The target is pyrrolidone-carboxylate peptidase from Armatimonadota.

Target sequence: MHDSLDSVFVTGFGPFRSVVHNSSEAVAPLLGFEHRILDVTFEAIEEFLATFPRDRRRVLMLLGHSSFCVLPQLECLAKNFMGELCDNQGVQFGPGPIDPAGPNQRAGTLWRKALTAAPDDEFEVSTDAGKYLCNYLYYRALAEFPDWRVGFLHLPPLDVLGVGEQARRAQSALEWEFPS

Starting minibinder sequence: MARKSSRIIFKDKDLKVMKAARDIAKEAIEKYEPGSVKILKELVKTDSGEEKEIKFAILILTDENNDEFADVIVFDKNGNELGEYILYKEDLKK

Structure prediction before any mutation:
Amino acid sequence: MHDSLDSVFVTGFGPFRSVVHNSSEAVAPLLGFEHRILDVTFEAIEEFLATFPRDRRRVLMLLGHSSFCVLPQLECLAKNFMGELCDNQGVQFGPGPIDPAGPNQRAGTLWRKALTAAPDDEFEVSTDAGKYLCNYLYYRALAEFPDWRVGFLHLPPLDVLGVGEQARRAQSALEWEFPS
Amino acid sequence: MARKSSRIIFKDKDLKVMKAARDIAKEAIEKYEPGSVKILKELVKTDSGEEKEIKFAILILTDENNDEFADVIVFDKNGNELGEYILYKEDLKK
């Protein structure tokens, strides 16, 4: 038995560009799971993926900030594309495929029950995780941990939805997937 | 390169529910582009004759070889997963 709330590991992202208060950095520590906040750099993402322990299966819930969403978004897909914007270190990866040998998209492996159980006034179902480091991490993590439950939740800005309510909703999405 | 295959995964082998999932997958794979997600709720007359509310999460995806398939995940009204129907587009040609 590998997939339970005891196996959850959460990531969030720190500040980037004009986003001083990243909602995922605020929400991740409130969920009560082992977590890590990643700098918005390709280096931090690749170091995380390369060094994260594989001695047991984990459930990965990856959190990110979206300046454009008004509800938390259950991300169903990671696209094999990185846009032209630089990371926090000035590294420009794209524009282009994240993995030239990989598929055009990878399906998330965490959200199943939540896709039909989540109230439509509390969540949106999304197929577009963007073209920046959120989508980059999601695509890479799905490739790196193909046998794990890996999902991404985009979070609205803190002034759109308060941190406590965002944490409650993130917790409820996991509880649909792993009921006690 | 080995051909990926369509497949059916159901806990209870209710033929009416499995056929509904198949029919939905066939329609969706021809109607929608990769990257589409649709949620459907249907009343399905089961093998016992009882009508039950069944929910379908329908994903149109591509695999590692960029071969297109539909993934239809099937739930009862309480959110319990009943099964999954995976249909590759090329399997519609026989």
């Amino acid at each position: 038995m590998h997939d339970s709330l005891d196996s959850v590991f959460v990531t969030g992202f720190g500040p980037f560009r004009s986003v001083v208060h990243n909602s995922s950095e605020a929400v991740a520590p409130l969920l009560g799971f082992e977590h890590r906040i990643l700098d918005v750099t390709f280096e931090a993402i690749e170091e995380f993926l390369a060094t994260f322990p594989r001695d047991r299966r984990r459930v990965l819930m990856l959190l990110g900030h979206s300046s454009f969403c008004v509800l938390p978004q259950l991300e169903c897909l990671a696209k094999n594309f990185m846009g032209e914007l630089c990371d926090n270190q000035g590294v420009q990866f794209g524009p282009g495929p994240i993995d030239p040998a990989g598929p055009n998209q990878r399906a998330g492996t965490l959200w199943r029950k939540a896709l039909t159980a989540a109230p439509d006034d509390e969540f949106e179902v999304s197929t577009d995780a963007g073209k920046y480091l959120c989508n980059y991490l999601y695509y890479r993590a799905l490739a790196e941990f193909p046998d794990w439950r890996v999902g991404f939740l985009h979070l609205p800005p803190l002034d759109v939805l308060g941190v406590g309510e965002q944490a409650r909703r993130a917790q409820s999405a996991l509880e649909w997937e792993f009921p006690s | 390169m080995a051909r990926k295959s369509s497949r059916i995964i159901f806990k209870d082998k209710d033929l009416k529910v499995m056929k509904a999932a198949r029919d939905i997958a066939k329609e969706a794979i021809e109607k929608y582009e990769p990257g589409s997600v649709k949620i459907l709720k249907e009343l399905v007359k089961t093998d016992s004759g009882e009508e039950k509310e069944i929910k379908f999460a329908i994903l149109i995806l591509t695999d590692e070889n960029n071969d297109e398939f539909a993934d239809v995940i099937v739930f009862d009204k309480n959110g319990n997963e009943l099964g999954e129907y995976i249909l590759y587009k090329e399997d519609l040609k026989k």

All structures and changes in binding described here are computed predictions, not measurements.

## Variant 1: V37A

Val37, on the binder's second strand, is shortened to alanine in a starting design that cannot be placed reliably on the target. Predicted binding is improved, and V37A becomes the template for further mutations. The binder now settles with Ala37 just brushing the target's Cys76 and Thr127. Removing the valine branch probably lets the strand come closer.

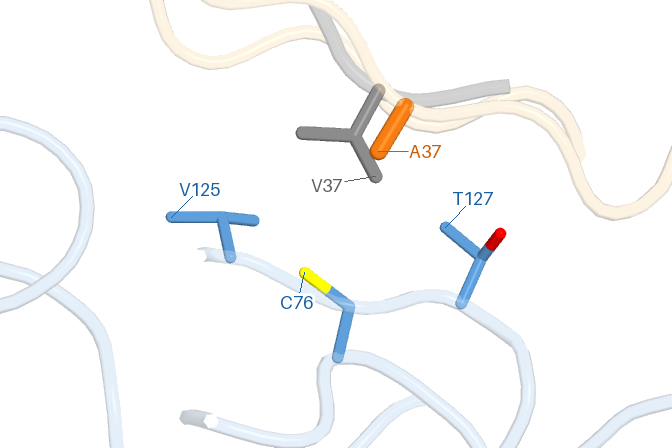
V37A, with the old side chain in gray, the new one in orange, and target Cys76, Val125 and Thr127 in blue. In every panel, a dashed line is a polar contact in that particular model; only those that persist from model to model count as bonds in the text.

## Variant 2: F75L

Leucine replaces the binder's Phe75, which lies on strand 4 against the target's Arg112, Lys113 and Thr116. Predicted affinity is much lower, so phenylalanine stays. No reliable binding mode remains, suggesting that leucine cannot match the broad surface the ring offers to the aliphatic parts of those side chains.

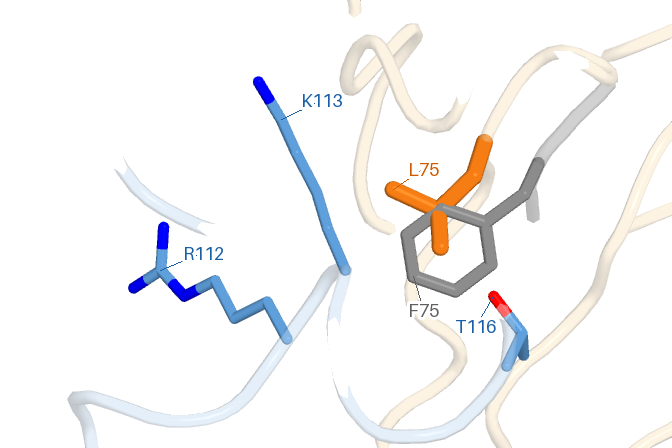
F75L beside target Arg112, Lys113 and Thr116.

## Variant 3: N66D

Binder Asn66, on strand 4, hydrogen-bonds to target Asn104 and is changed to aspartate. Predicted binding is essentially unchanged, and the mutation is not kept. Asp66 only grazes Asn104, but binder Thr62 gains a hydrogen bond to it, which may compensate. Binder Leu61 also shifts from target Ala107 to Gln105, and binder Ala57 loses contact with target Leu115.

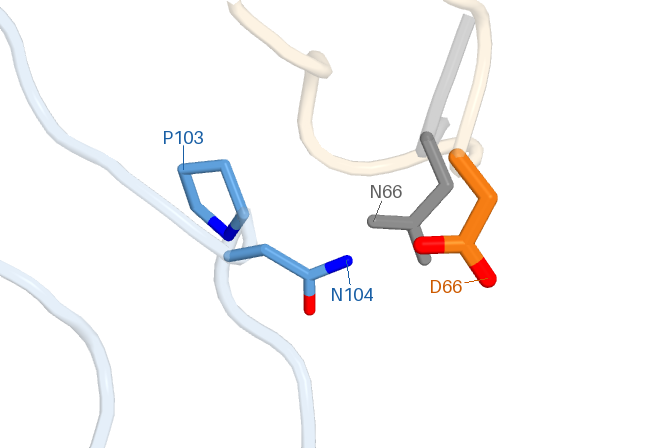
N66D beside target Pro103 and Asn104.

## Variant 4: E84D

Glu84, on binder strand 5, forms a salt bridge with target Arg112. With aspartate in its place, the modelled interface deteriorates, and the template stands. The binder no longer docks convincingly. Since the charge is the same, the likely problem is the shorter reach of a side chain missing one methylene.

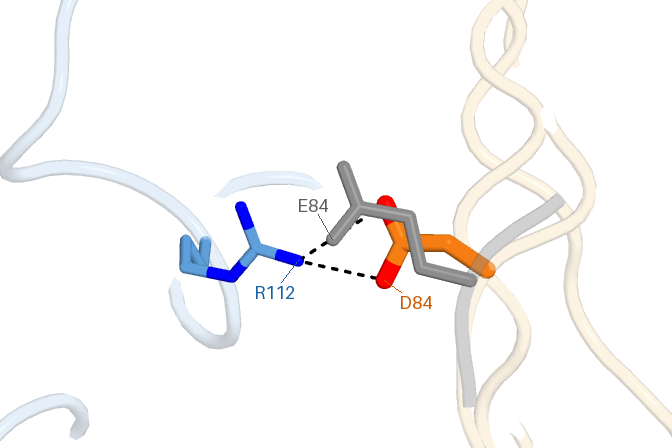
E84D beside target Arg112.

## Variant 5: L61Q

Glutamine replaces Leu61, a residue of binder strand 3 that rests against target Ala107. Predicted binding is sharply reduced, and leucine is retained. The complex loses its well-defined arrangement, plausibly because a polar amide gives up water without finding a hydrogen-bond partner in the alanine's methyl group.

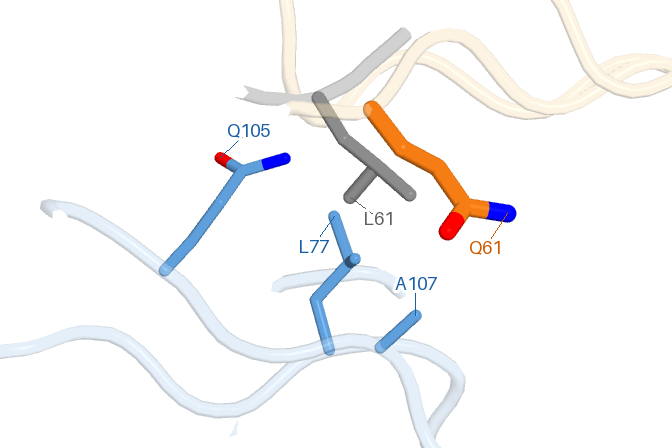
L61Q near target Leu77, Gln105 and Ala107.

## Variant 6: T62Y

Binder Thr62, on strand 3, makes backbone and side-chain hydrogen bonds with target Gln105. Changing it to tyrosine leaves predicted affinity about level, so the template keeps threonine. Tyr62 lies against target Asn104 and Gln105, while binder Glu64 gains a salt bridge to target Arg106 and binder Asn66 meets target Pro103. These contacts appear to offset the lost hydrogen bonds.

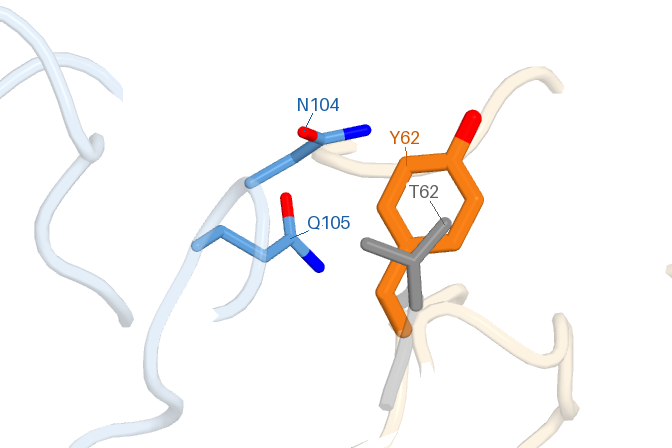
T62Y beside target Asn104 and Gln105.

## Variant 7: A28I

Ala28, in the binder's first helix, has no lasting contact with the target and is enlarged to isoleucine. Predicted affinity is much higher, and the template now carries V37A+A28I.

Ile28 makes no lasting target contact either. Binder Leu61 moves from target Ala107 to Gln105, but the same shift accompanies N66D without benefit, so the contacts do not explain the gain. The larger side chain may improve packing within the binder and steady its binding strands.

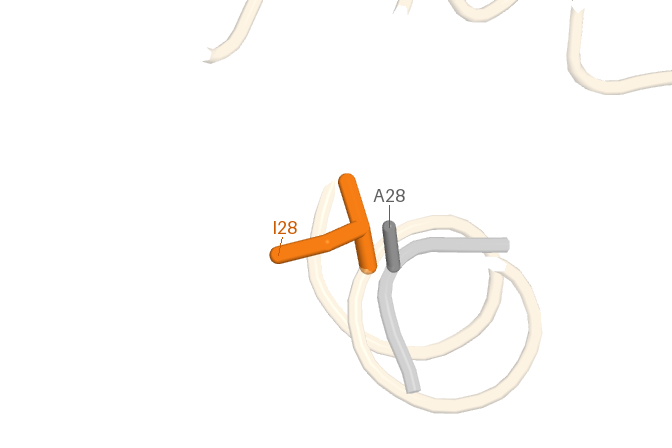
A28I, with no target residue close enough to be drawn.

## Variant 8: A57L

On binder strand 3, Ala57 sits against target Leu115 and is changed to leucine. Predicted binding is reduced, and alanine stays. Leu57 still meets Leu115, but binder Ile39 loses its packing with target Leu115 and Thr116. The extra bulk probably holds the neighboring strand away from the target helix.

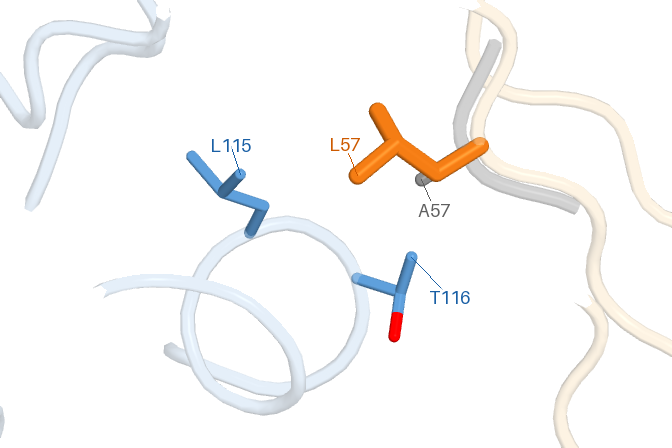
A57L beside target Leu115 and Thr116.

## Variant 9: E84Y

Tyrosine replaces binder Glu84, a salt-bridge partner of target Arg112. The result is lower predicted affinity, and the mutation is dropped. Tyr84 makes only glancing contact with the arginine. Together with E84D, this suggests that the position needs both negative charge and the length of glutamate.

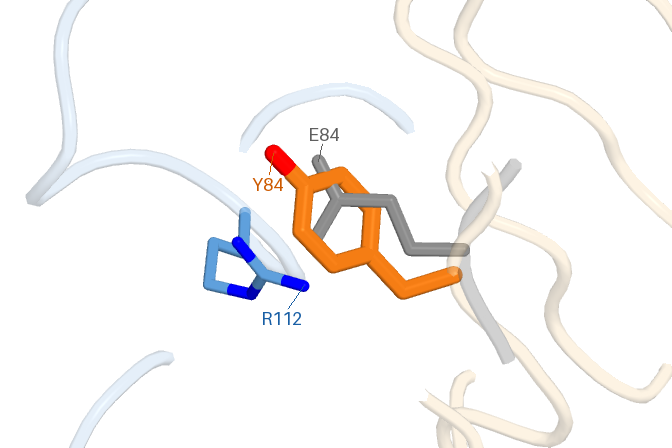
E84Y beside target Arg112.

## Variant 10: D63K

Asp63, on binder strand 3, lightly touches target Pro103, and lysine reverses its charge. The modelled interface deteriorates markedly, so aspartate is retained. Lys63 touches Pro103 just as lightly, binder Glu64 gains contact with target Gly102, and binder Leu61 slips from target Gln105 back to Ala107. These small changes do not account for so large a loss, which might reflect altered electrostatics or local conformation.

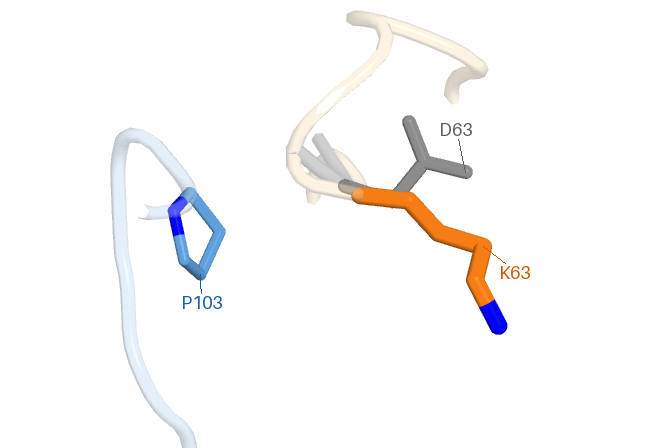
D63K beside target Pro103.

## Variant 11: T62Q

Binder Thr62, hydrogen-bonded to target Gln105, becomes glutamine. Predicted affinity is lower, leaving the template as it is.

Gln62 keeps the backbone bond and rests against Gln105, but its side chain now bonds to target Asn104, which loses its bond to binder Asn66. Binder Leu61 returns from Gln105 to target Ala107. The longer side chain may disturb the fit along this stretch, outweighing new packing between binder Ile39 and target Val125 and a salt bridge from binder Glu64 to target Arg106.

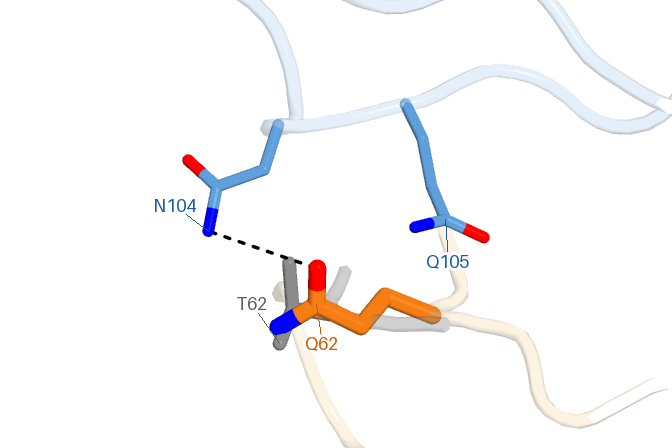
T62Q beside target Asn104 and Gln105.

## Variant 12: A37I

Isoleucine replaces binder Ala37, which skims target Cys76 and Thr127. Predicted binding is greatly reduced, and alanine remains. Ile37 presses against target Cys76, Val125 and Thr127, but binder Ile39 parts from target Thr116 and binder Leu59 from Cys76. Like the original valine, this branched side chain seems to prop the surfaces apart, so more contact at one position costs contact elsewhere.

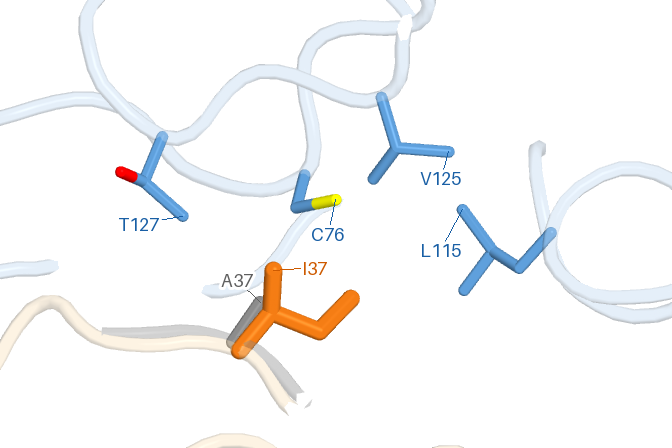
A37I near target Cys76, Leu115, Val125 and Thr127.

## Variant 13: G35P

Gly35, on binder strand 2, makes a backbone hydrogen bond to target Thr127 and is mutated to proline. Predicted affinity is far lower, and the template keeps glycine. Pro35 contacts target Leu77 and Gln105, but the bond to Thr127 is gone. Proline lacks a backbone NH and restricts the chain's geometry, either of which could explain the loss.

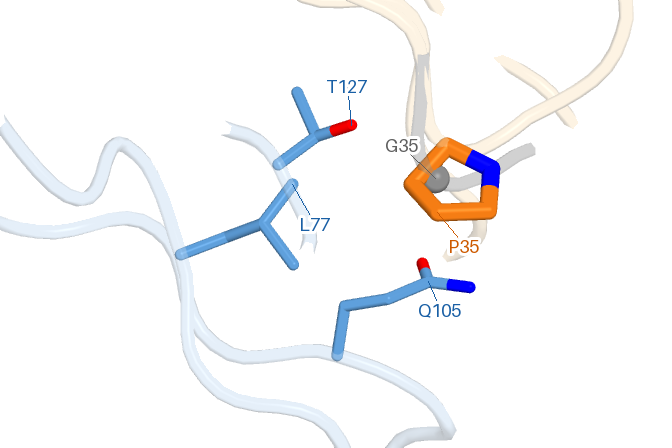
G35P near target Leu77, Gln105 and Thr127.

## Variant 14: E81L

From a binder loop, Glu81 forms a salt bridge with target Arg112. Substituting leucine reduces predicted binding, so glutamate stays. Leu81 hardly reaches the arginine, and its faint nonpolar contact is probably a poor exchange for a charge pair.

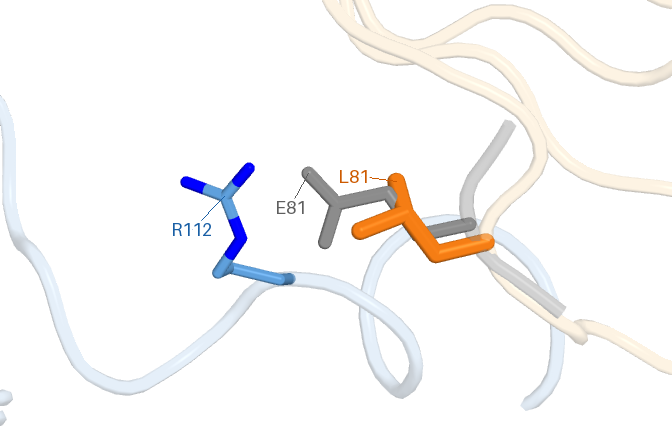
E81L beside target Arg112.

## Variant 15: I73Q

Ile73, on binder strand 4, leans on target Arg112 and is changed to glutamine. The modelled interface deteriorates severely, and the variant is set aside. Gln73 only brushes Arg112, whose salt bridge with binder Glu81 disappears. Binder Ile39 loses target Leu115, and binder Leu61 moves from target Gln105 to Ala107. Isoleucine may support the arginine's aliphatic stem in a way that a flexible, polar residue cannot.

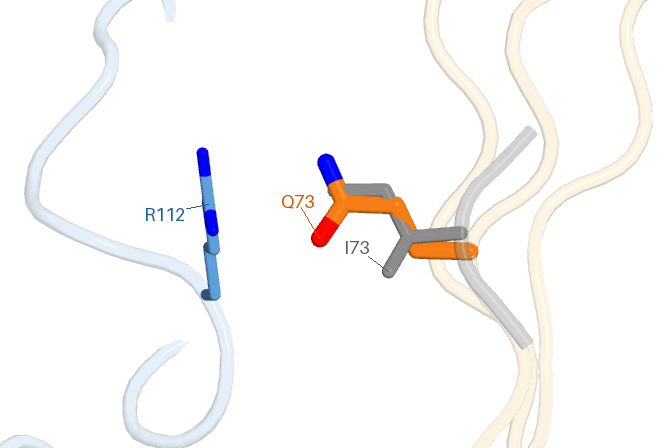
I73Q beside target Arg112.

## Variant 16: F75M

Methionine takes the place of binder Phe75, which spans target Arg112, Lys113 and Thr116. Predicted binding is strongly reduced, and phenylalanine is kept. Met75 retains only the Thr116 contact, and binder Ile39 comes away from target Leu115. With leucine also faring poorly, the ring's size and flat shape seem to matter beyond hydrophobicity alone.

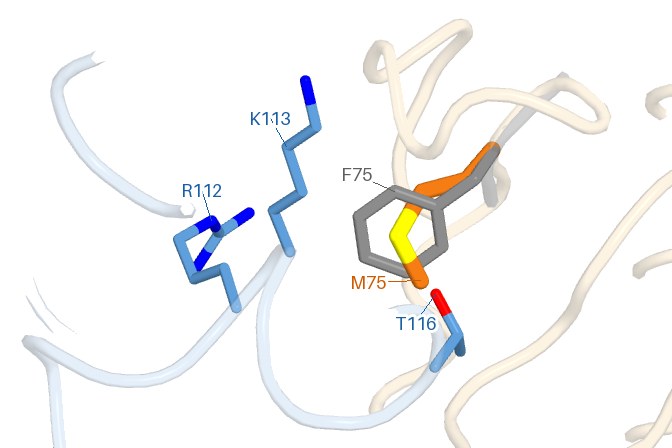
F75M beside target Arg112, Lys113 and Thr116.

## Variant 17: I73T

Binder Ile73, in contact with target Arg112, becomes threonine. This gives much lower predicted affinity, and the template is unchanged. Thr73 scarcely meets the arginine, and binder Ile39 again loses target Leu115. Threonine preserves the branching but is smaller and more polar, so this result and I73Q both point to a need for nonpolar bulk.

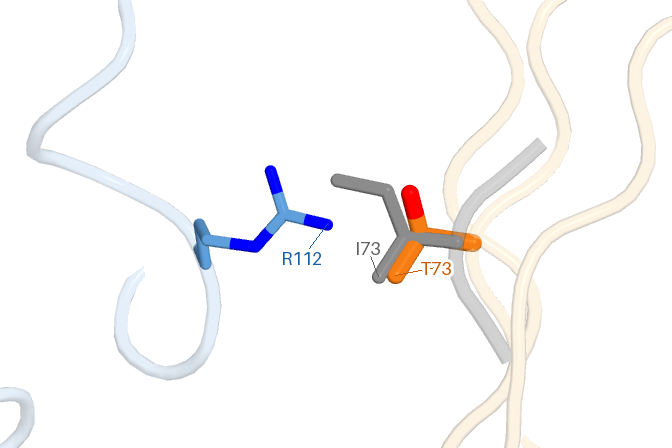
I73T beside target Arg112.

## The final design

The best design is V37A+A28I, with much higher predicted affinity than the start and a confidently modelled interface.

Final sequence: MARKSSRIIFKDKDLKVMKAARDIAKEIIEKYEPGSAKILKELVKTDSGEEKEIKFAILILTDENNDEFADVIVFDKNGNELGEYILYKEDLKK

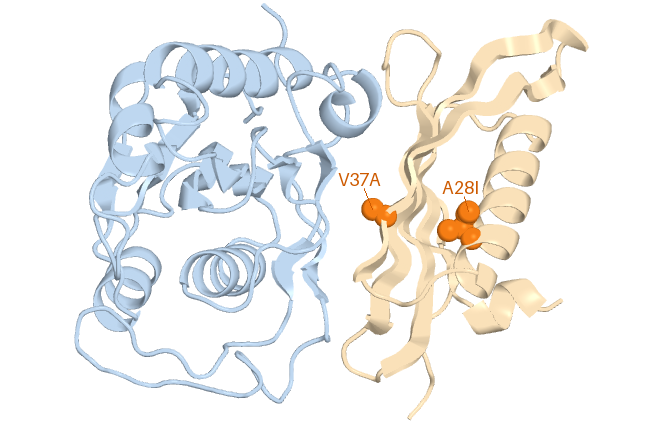
The whole final complex, with the target in pale blue, the binder in pale orange, and the side chains from V37A+A28I as orange spheres.

## What the target wants

The predictions favor a binder that surrounds target Arg112 with both nonpolar surface and negative charge. On the binder, that means an aromatic Phe75, which also covers target Lys113 and Thr116, a bulky hydrophobic Ile73, and salt bridges from Glu81 and Glu84.

They also favor close-fitting strands. Binder Gly35 makes a backbone bond to target Thr127, and small side chains at binder positions 37 and 57 appear to let Ile39 reach target Leu115 and Thr116. Binder Lys55 adds packing against Thr116, while the nonpolar binder residues Leu59 and Leu61 meet target Cys76 and Gln105, respectively. Hydrogen bonds from binder Thr62 and Asn66 to target Gln105 and Asn104 are more replaceable, although glutamine at 62 is disfavored. Away from the interface, isoleucine is preferred to alanine at binder position 28.

In the binder, the models argue against added bulk at 37 or 57, proline at 35, polar residues at 61 or 73, lysine at 63, loss of the ring at 75, removal of the charge at 81 or 84, and a shorter acid at 84.